# Designing a minibinder for a bacterial MOSC domain-containing protein

The target was a MOSC domain-containing protein from bacteria.

Target sequence: MTGTIEALWIKRAHRGVMDPVDSCALVAGKGIDGDANFGRSRRQVTVIEKEVFDRIRTRLPDAEPYMRRANVMVSGIRLKETRDHVLTLGGVRIRLHGETRPCERMDAQVPGLTQALDPDWSGGVYGVVLDDGEANVGDTARLEAPEAG

Starting binder sequence: PPSYDSEVPPGMTPLEYYGERLHALLRELKRLRADPRSTKAQREEVLREIDYAEERLAHAEGNPAPIDAEVFRIEQ

Modelled complex:
Amino acid sequence: MTGTIEALWIKRAHRGVMDPVDSCALVAGKGIDGDANFGRSRRQVTVIEKEVFDRIRTRLPDAEPYMRRANVMVSGIRLKETRDHVLTLGGVRIRLHGETRPCERMDAQVPGLTQALDPDWSGGVYGVVLDDGEANVGDTARLEAPEAG
Amino acid sequence: PPSYDSEVPPGMTPLEYYGERLHALLRELKRLRADPRSTKAQREEVLREIDYAEERLAHAEGNPAPIDAEVFRIEQ
């Protein structure tokens, strides 16, 4: 499954602002350089779908992707049930571990947003970085199922 | 008003609590994967709890204790 990187953000501090960027450095086993979760063991990068927010905005027009506080937004990629899949961002592989479940704080920004993000892994996914490299807005994103065992 | 960390016992930080919980859940997942009697439903429930603990840890300042390398390799 092939798509595009539509946006990138770096979380400069826990509970801090999401800094929109055009590119980011990815470090194998560590995550995004400058991100608050750099060096975490299992949750180094978070990814959301543009199409999820396109659908949500038909009912909740004030919802914006930055409110999810993810690192990466992709288009043309479906993230539902992608545990153990490999998402390649440009030339950098990300091993996906699970979904990023929304919390009730989302409703403080837009009433109803938590419920809207709850089904079908709509809150996004998290994973770990497997390669050193750079991801850029406009780069190709590619999703591959895990190899059989 | 709701508290997103209401399950954290007095005297513990969210980082400590969810860090310990994550380690315990990863050990349980390893045990279930090695047990031929475990079900998909049991493994999926543990995986959902892991995802929740990871979400809670993402809001905590600092980094949790490193995950055992054996467990980490199995998850990758």
């Amino acid at each position: 499954m092939t798509g595009t990187i539509e946006a990138l953000w770096i979380k400069r501090a826990h509970r801090g602002v999401m800094d929109p960027v055009d590119s980011c450095a990815l470090v194998a086993g560590k995550g995004i350089d400058g991100d608050a979760n750099f060096g975490r063991s299992r949750r180094q990068v978070t990814v959301i779908e543009k199409e999820v927010f396109d659908r949500i905005r038909t009912r909740l027009p004030d919802a914006e992707p930055y409110m999810r506080r993810a690192n990466v937004m992709v288009s043309g990629i479906r993230l539902k049930e992608t545990r153990d899949h490999v998402l390649t961002l440009g030339g950098v592989r990300i091993r996906l571990h699970g979904e990023t479940r929304p919390c009730e704080r989302m409703d403080a920004q837009v009433p109803g947003l938590t419920q809207a993000l709850d089904p079908d892994w709509s809150g996004g996914v998290y994973g770990v970085v497997l390669d050193d490299g750079e991801a850029n807005v406009g780069d190709t994103a590619r999703l591959e199922a895990p190899e059989a065992g | 008003p709701p508290s997103y960390d209401s399950e954290v016992p007095p005297g513990m930080t969210p980082l400590e609590y969810y860090g310990e919980r994550l380690h315990a859940l990863l050990r349980e997942l390893k045990r279930l994967r090695a047990d031929p009697r475990s079900t998909k439903a049991q493994r999926e429930e543990v995986l959902r709890e892991i995802d929740y603990a990871e979400e809670r840890l993402a809001h905590a300042e600092g980094n949790p204790a490193p995950i055992d390398a054996e467990v980490f390799r199995i998850e990758q």

All structures and outcomes described here are computed predictions that have not been verified by measurement.

## The binder's second helix and the loop beyond it

The first variant combined E54Q and A58V in the binder's second helix. Glu54 had formed salt bridges with target Arg40 and Arg42, while Ala58 had rested on target Arg43 and hydrogen-bonded through its backbone to His14. The predicted effect of the pair was much weaker binding. No reliable bound structure emerged. Lost charge or added bulk could have been responsible, and the starting design remained the parent sequence.

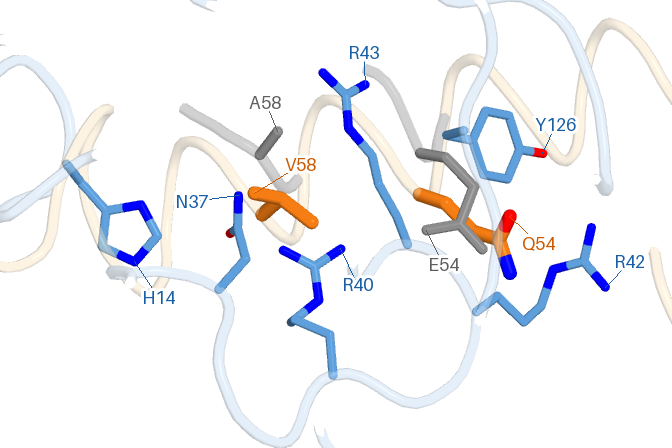
E54Q and A58V laid onto the parent pose near target His14, Arg40, Arg42 and Arg43, with old side chains gray, new ones orange and target residues blue. Each close-up shows one of several predicted models, with close polar atoms joined by dashes; the text follows the consensus of the predictions, so the two can differ.

A58L, made alone, enlarged the alanine that lay against target Arg43. Compared with the parent sequence, this variant was predicted to bind more weakly and was dropped. It could not be placed on the target with confidence, but leucine may have been too large or too hydrophobic for this charged spot.

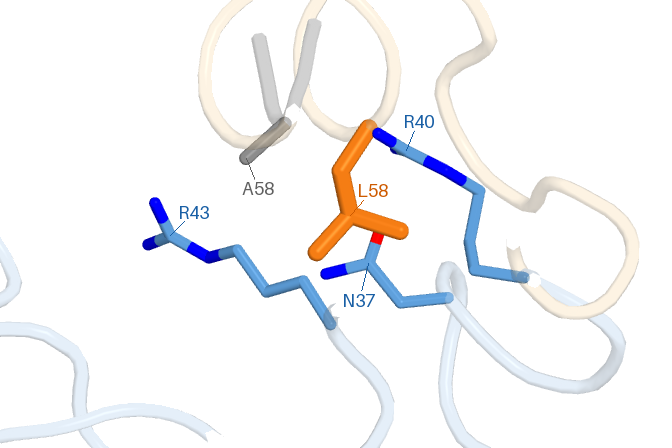
A58L laid onto the parent pose beside target Asn37, Arg40 and Arg43.

D51H and R56T came together in the same helix. Asp51 had formed a salt bridge with target Arg83 and hydrogen bonds to Tyr126 and the Glu99 backbone, whereas binder Arg56 had only grazed target Cys103. The edits pushed predicted binding sharply downward and were discarded. The variant's position on the target was uncertain. Asp51 had more contacts to lose, although neither edit was tested alone.

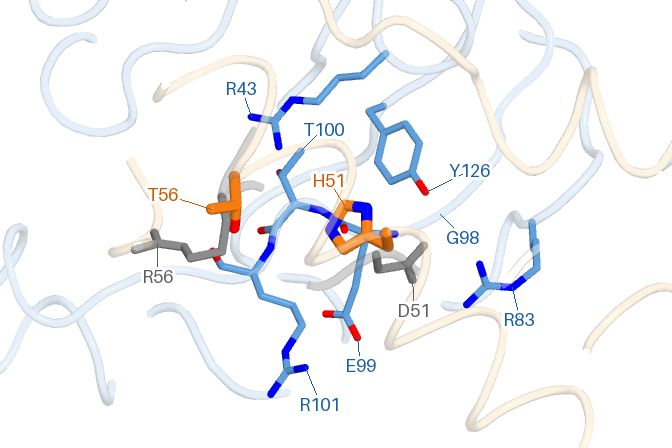
D51H and R56T laid onto the parent pose, with target Arg83, Glu99, Arg101 and Tyr126.

A58D put an acid in place of the alanine beside target Arg43 and His14. The model suggested that this enhanced recognition of the target, and the variant became the parent sequence. Asp58 kept the alanine's contacts, adding salt bridges to target Lys11 and Arg43 and a hydrogen bond to Asn37. A short carboxylate apparently complemented these basic residues as leucine could not.

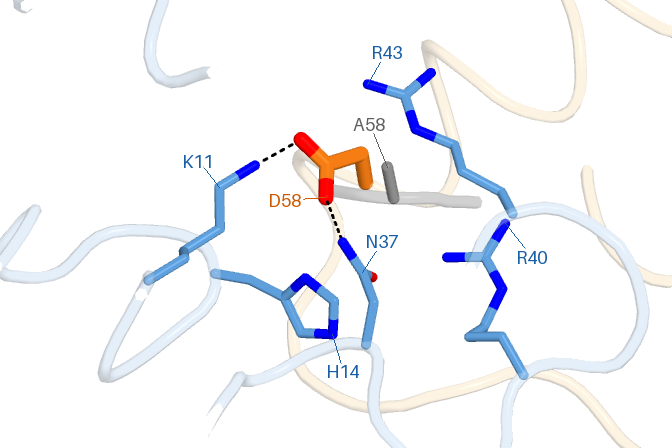
A58D among target Lys11, His14, Asn37 and Arg43.

In the following loop, G62A added a methyl group to a glycine whose backbone had hydrogen-bonded to target His14. The edit appeared to leave predicted affinity far lower and was rejected. Ala62 lay against target His14, but the binder shifted, breaking hydrogen bonds from its Asp58 and Asn63 to target His14 and from its His59 to target Arg15. The turn may have needed a backbone shape that glycine adopts more easily.

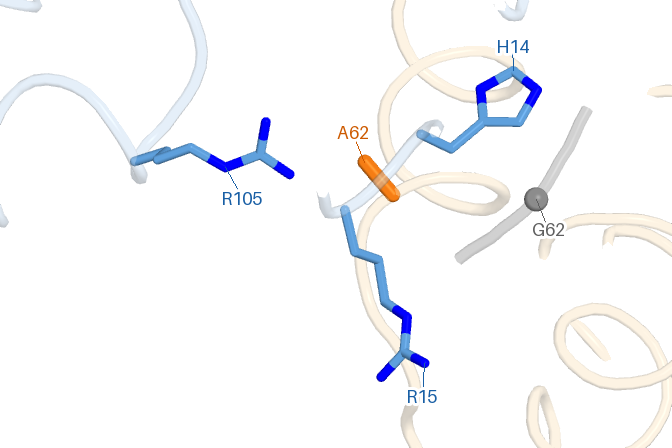
G62A near target His14, Arg15 and Arg105, with the old binder laid onto the new pose.

D58S replaced the aspartate that bridged target Lys11 and Arg43 with a neutral, polar residue. In short, predicted binding was worse, so Asp58 stayed. Ser58 still touched target Arg43 and His14 but lacked the salt bridges and the bond to Asn37. New hydrogen bonds from the binder's backbone to target Arg40 apparently did not make up for the missing charge.

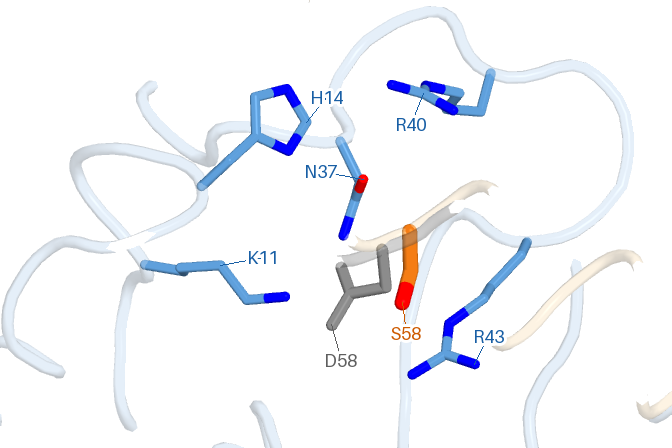
D58S beside target Lys11, His14, Asn37, Arg40 and Arg43.

## Around the target's Arg40 to Arg43 loop

P64V changed a proline in the binder's third helix that had leaned on target Arg40. Its predicted effect was stronger binding, and it was carried forward. Val64 touched the same arginine, but the binder moved, bringing its Asp68 against target Arg40 and its Glu54 against target Arg42 while giving up some other contacts. The local contact did not explain the gain, though releasing proline's backbone constraint may have allowed a better fit.

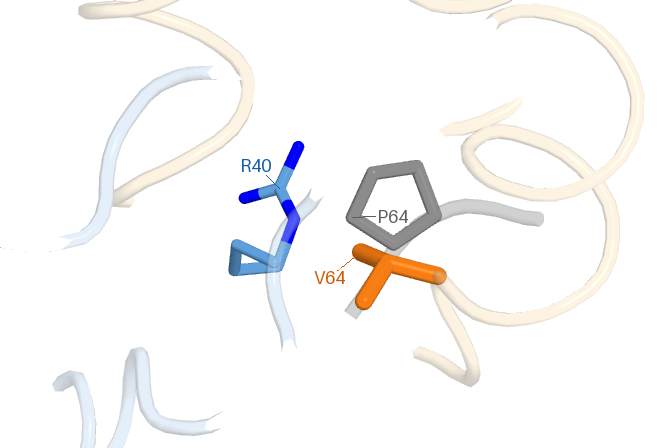
P64V next to target Arg40.

E54Y exchanged the second-helix glutamate that paired with target Arg40 and Arg42 for an aromatic residue. Set against the parent sequence, the variant was predicted to bind more tightly and took its place. Tyr54 lay against target Arg40, Arg42 and Arg43 and hydrogen-bonded to Ser41. Arginine offers a flat surface as well as a charge, so contact with the ring and its hydroxyl plausibly outweighed the lost salt bridges.

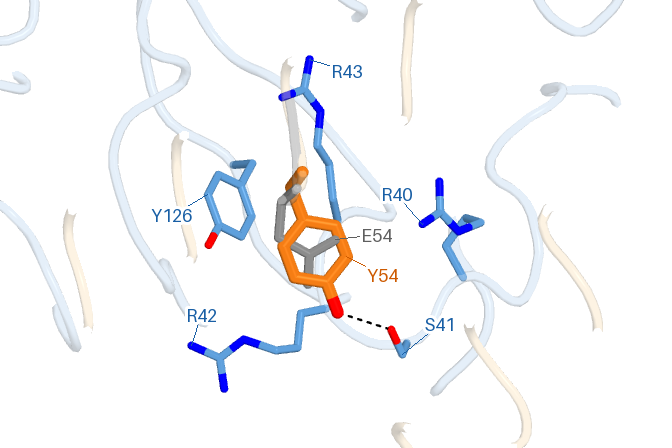
E54Y with target Arg40, Ser41, Arg42, Arg43 and Tyr126.

The next variant joined E44D in the second helix with D68Y in the third. Glu44 had formed a salt bridge with target Arg83, while binder Asp68 had paired with target Arg40 and hydrogen-bonded to Ser41. Together the edits drove computed binding steeply downward, and neither was kept. Asp44 made no lasting contact, and Tyr68 lay on target Arg42 instead. Losing the charge pairs probably mattered, but the share of each edit could not be separated.

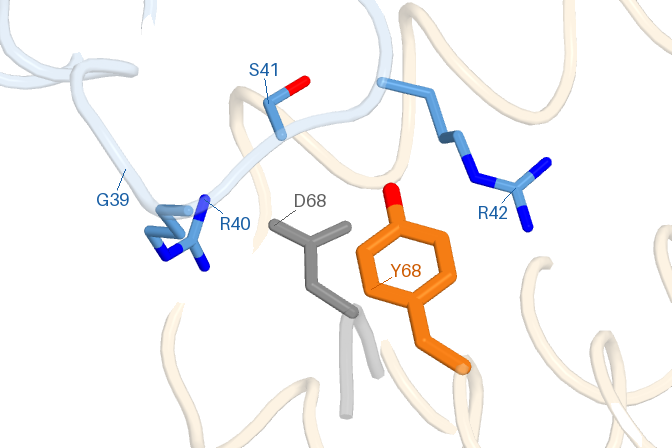
D68Y near target Gly39, Arg40, Ser41 and Arg42.

D68E lengthened the acid that held target Arg40 and Ser41 by one methylene group. The model indicated that this hindered recognition, so Asp68 was retained. Glu68 still engaged those residues, although binder Glu49 lost its salt bridge to target Arg101. The local contacts gave no clear explanation; the extra length may have subtly altered how the binder sat.

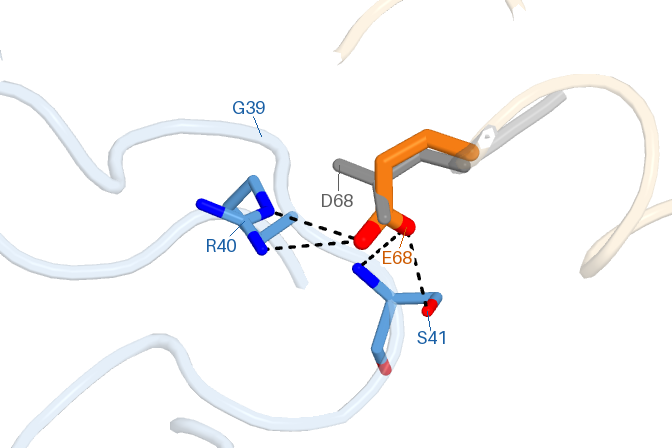
D68E beside target Gly39, Arg40 and Ser41.

D58A restored the original alanine where aspartate had paired with target Lys11 and Arg43. This seemed to leave modelled affinity much lower, and the parent sequence stood. Ala58 merely rested on target Arg43, and binder Arg56 and His59 lost their respective bonds to target Glu104 and Arg15. Together with the serine variant, this pointed to negative charge as the useful property at position 58.

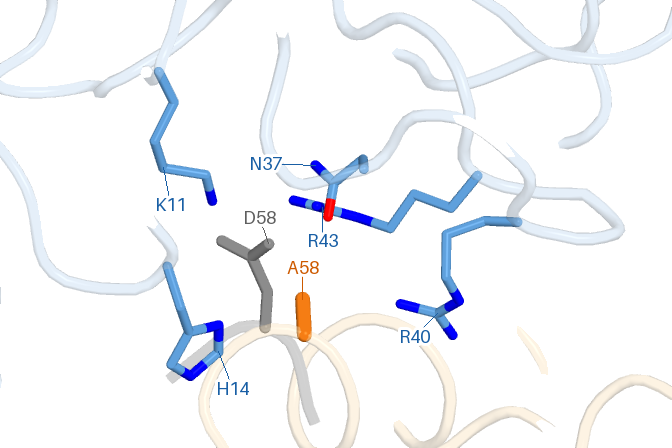
D58A with target Lys11, His14, Asn37 and Arg43.

E55Y placed a ring in the second helix where glutamate had formed salt bridges with target Arg43 and Arg68 and touched Arg101. Binding was predicted to be worse, and the edit was set aside. Tyr55 contacted target Arg101 and Cys103, but the salt bridges were gone. The same substitution had helped at position 54, which suggested that charge pairing mattered more here than one residue earlier.

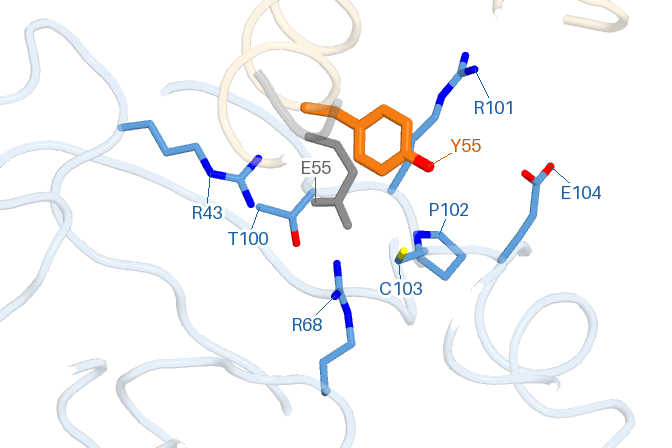
E55Y among target Arg43, Arg68, Arg101 and Cys103.

D68K reversed the charge of the third-helix aspartate bonded to target Arg40 and Ser41. The expected effect was far weaker binding, so the edit was not adopted. No dependable complex was obtained, but repulsion between the lysine and the target's arginine-rich loop was a reasonable explanation.

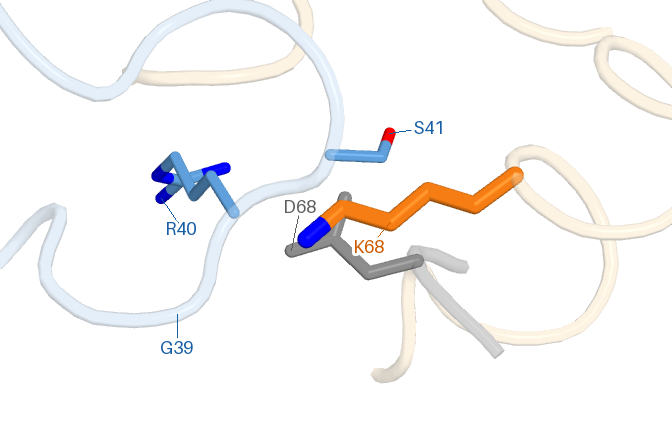
D68K near target Gly39, Arg40 and Ser41.

Y54Q removed the ring that lay against target Arg40, Arg42 and Arg43. Relative to the parent sequence, the variant was computed to bind more weakly, and Tyr54 stayed. Gln54 hydrogen-bonded to target Arg40 and touched Tyr126. A slim amide presumably could not cover the arginines as the ring had.

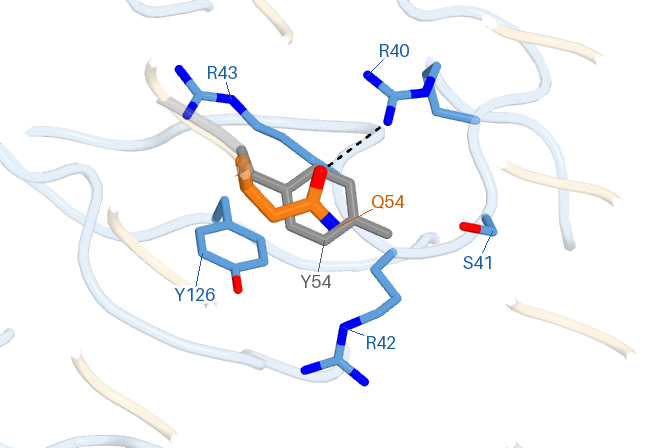
Y54Q with target Arg40, Ser41, Arg42, Arg43 and Tyr126.

## The target's Arg101 to Arg105 stretch and neighboring surfaces

H59Y, at the end of the second helix, was paired with V64L in the third. His59 had touched target Arg105 and bonded through its backbone to Arg15, while binder Val64 had rested on target Arg40. The pair moved predicted binding upward, and both edits entered the parent sequence. Tyr59 kept the histidine's contacts and also reached target Arg69 and Cys103, while Leu64 spanned target Arg40 and His14. The larger side chains probably covered more surface, though neither could be credited alone.

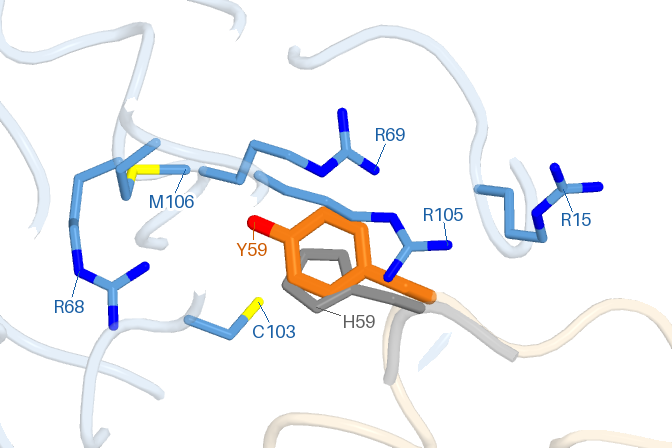
H59Y among target Arg15, Arg69, Cys103 and Arg105.

E55P put proline into the second helix in place of the glutamate that bridged target Arg43 and Arg68. The model suggested that this severely hindered recognition, and Glu55 was kept. Pro55 touched only target Cys103, and the binder shifted. As with tyrosine at this position, the salt bridges disappeared. Proline, which lacks a backbone amide hydrogen, may also have distorted the helix.

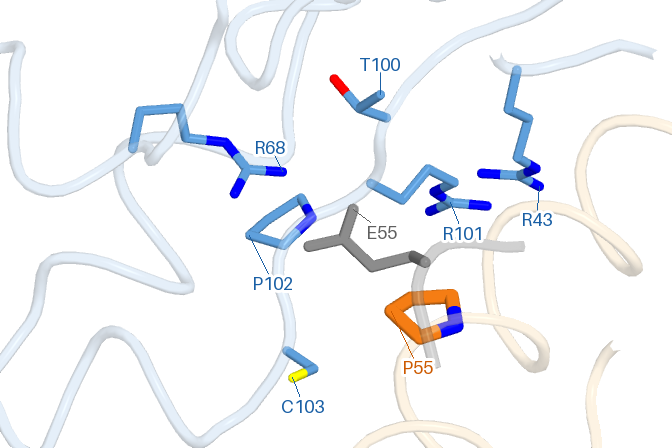
E55P with target Arg43, Arg68, Arg101 and Cys103.

Y4Q altered the binder's N-terminal loop, where tyrosine had lain against target Glu104, Arg105 and Ala108. The edit seemed to leave predicted affinity about where it was, and the parent sequence was retained. Gln4 only brushed target Glu104, and binder Asp5 lost its backbone hydrogen bond to that residue. The tyrosine's contacts therefore appeared to contribute little.

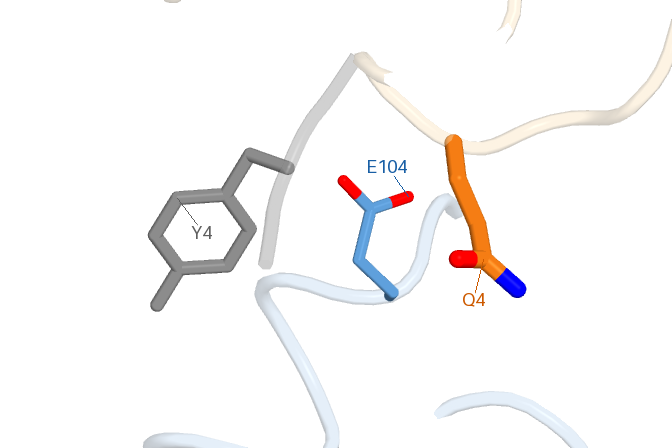
Y4Q beside target Glu104, with the old binder laid onto the new pose.

Y54E and Y59H returned two second-helix positions to their starting residues. Tyr54 had covered the target's Arg40 to Arg43 loop, and binder Tyr59 had touched target Arg69, Cys103 and Arg105. In brief, computed binding was worse, and both tyrosines stayed. Glu54 regained salt bridges to target Arg40 and Arg42, while His59 hydrogen-bonded to target Arg15 and Arg105. These polar contacts apparently did not replace the broader aromatic ones. The earlier E54Y variant implicated position 54, but the part played by position 59 remained unresolved.

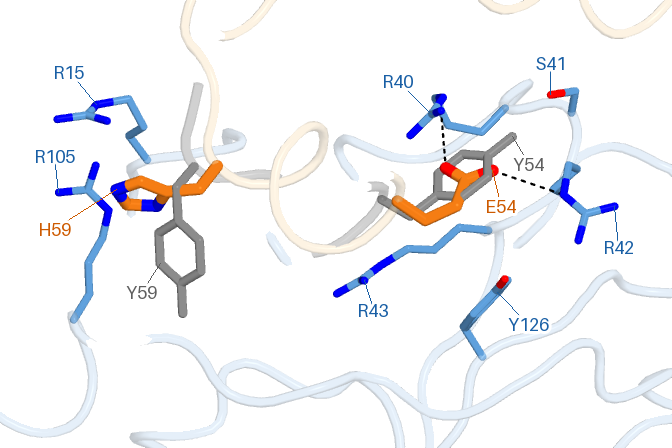
Y54E and Y59H with target Arg15, Arg40, Arg42, Arg43 and Arg105.

I50Y enlarged a second-helix isoleucine that had made only glancing contact with target Arg42 and Tyr126. The edit sent predicted binding far downward and was rejected. Tyr50 scarcely reached the same residues, so its direct contacts did not explain the result. Elsewhere, binder Asp5 and Glu49 lost salt bridges to target Arg105 and Arg101, respectively, perhaps because the ring disturbed the binder's own packing.

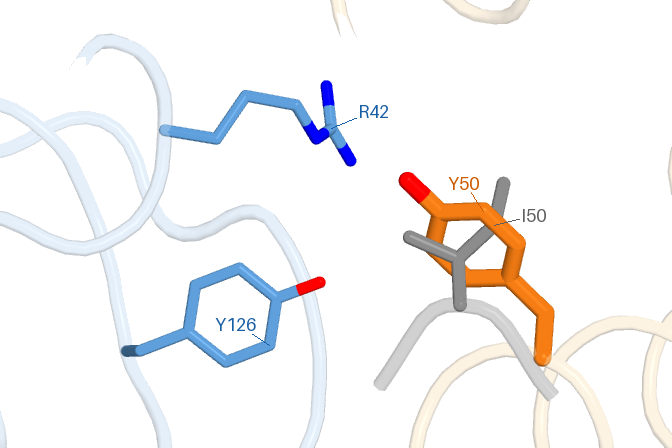
I50Y near target Arg42 and Tyr126.

## The interface as a whole

The best design carried E54Y, A58D, H59Y and P64L, the last reached by way of valine. It was predicted to bind far better than the starting design, and its interface was modelled with confidence.

Final binder sequence: PPSYDSEVPPGMTPLEYYGERLHALLRELKRLRADPRSTKAQREEVLREIDYAYERLDYAEGNLAPIDAEVFRIEQ

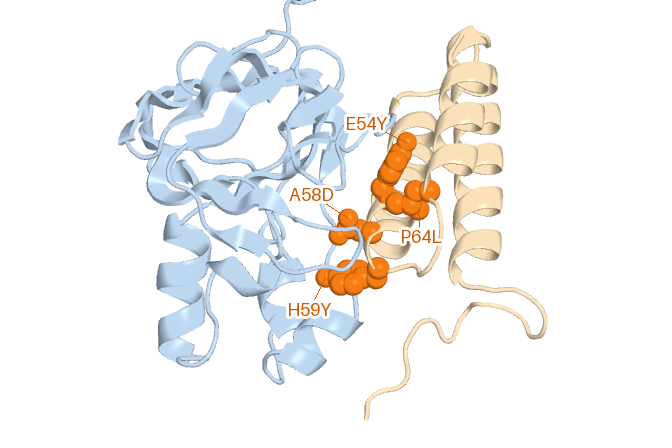
The whole final complex, with the target pale blue, the binder pale orange and side chains that differ from the start shown as orange spheres.

Against this arginine-rich surface, the predictions favored precisely placed acids. Binder Asp58 paired with target Lys11 and Arg43, binder Glu55 with target Arg43 and Arg68, and binder Asp68 with target Arg40, where even glutamate did less well. Binder Glu44 and Asp51 engaged target Arg83 and also looked worth keeping, although each was changed only alongside another edit.

The predictions also favored tyrosine at binder position 54, lying across the target's Arg40 to Arg43 loop. Valine was preferred to proline at position 64, and Tyr59 with Leu64 improved the design further as a pair. Binder position 4 tolerated the loss of its ring.

The changes they disfavored were neutral residues at binder positions 55 and 58, proline at 55 in particular, a positive charge at 68, a bulky ring at 50, and even a methyl group added to Gly62.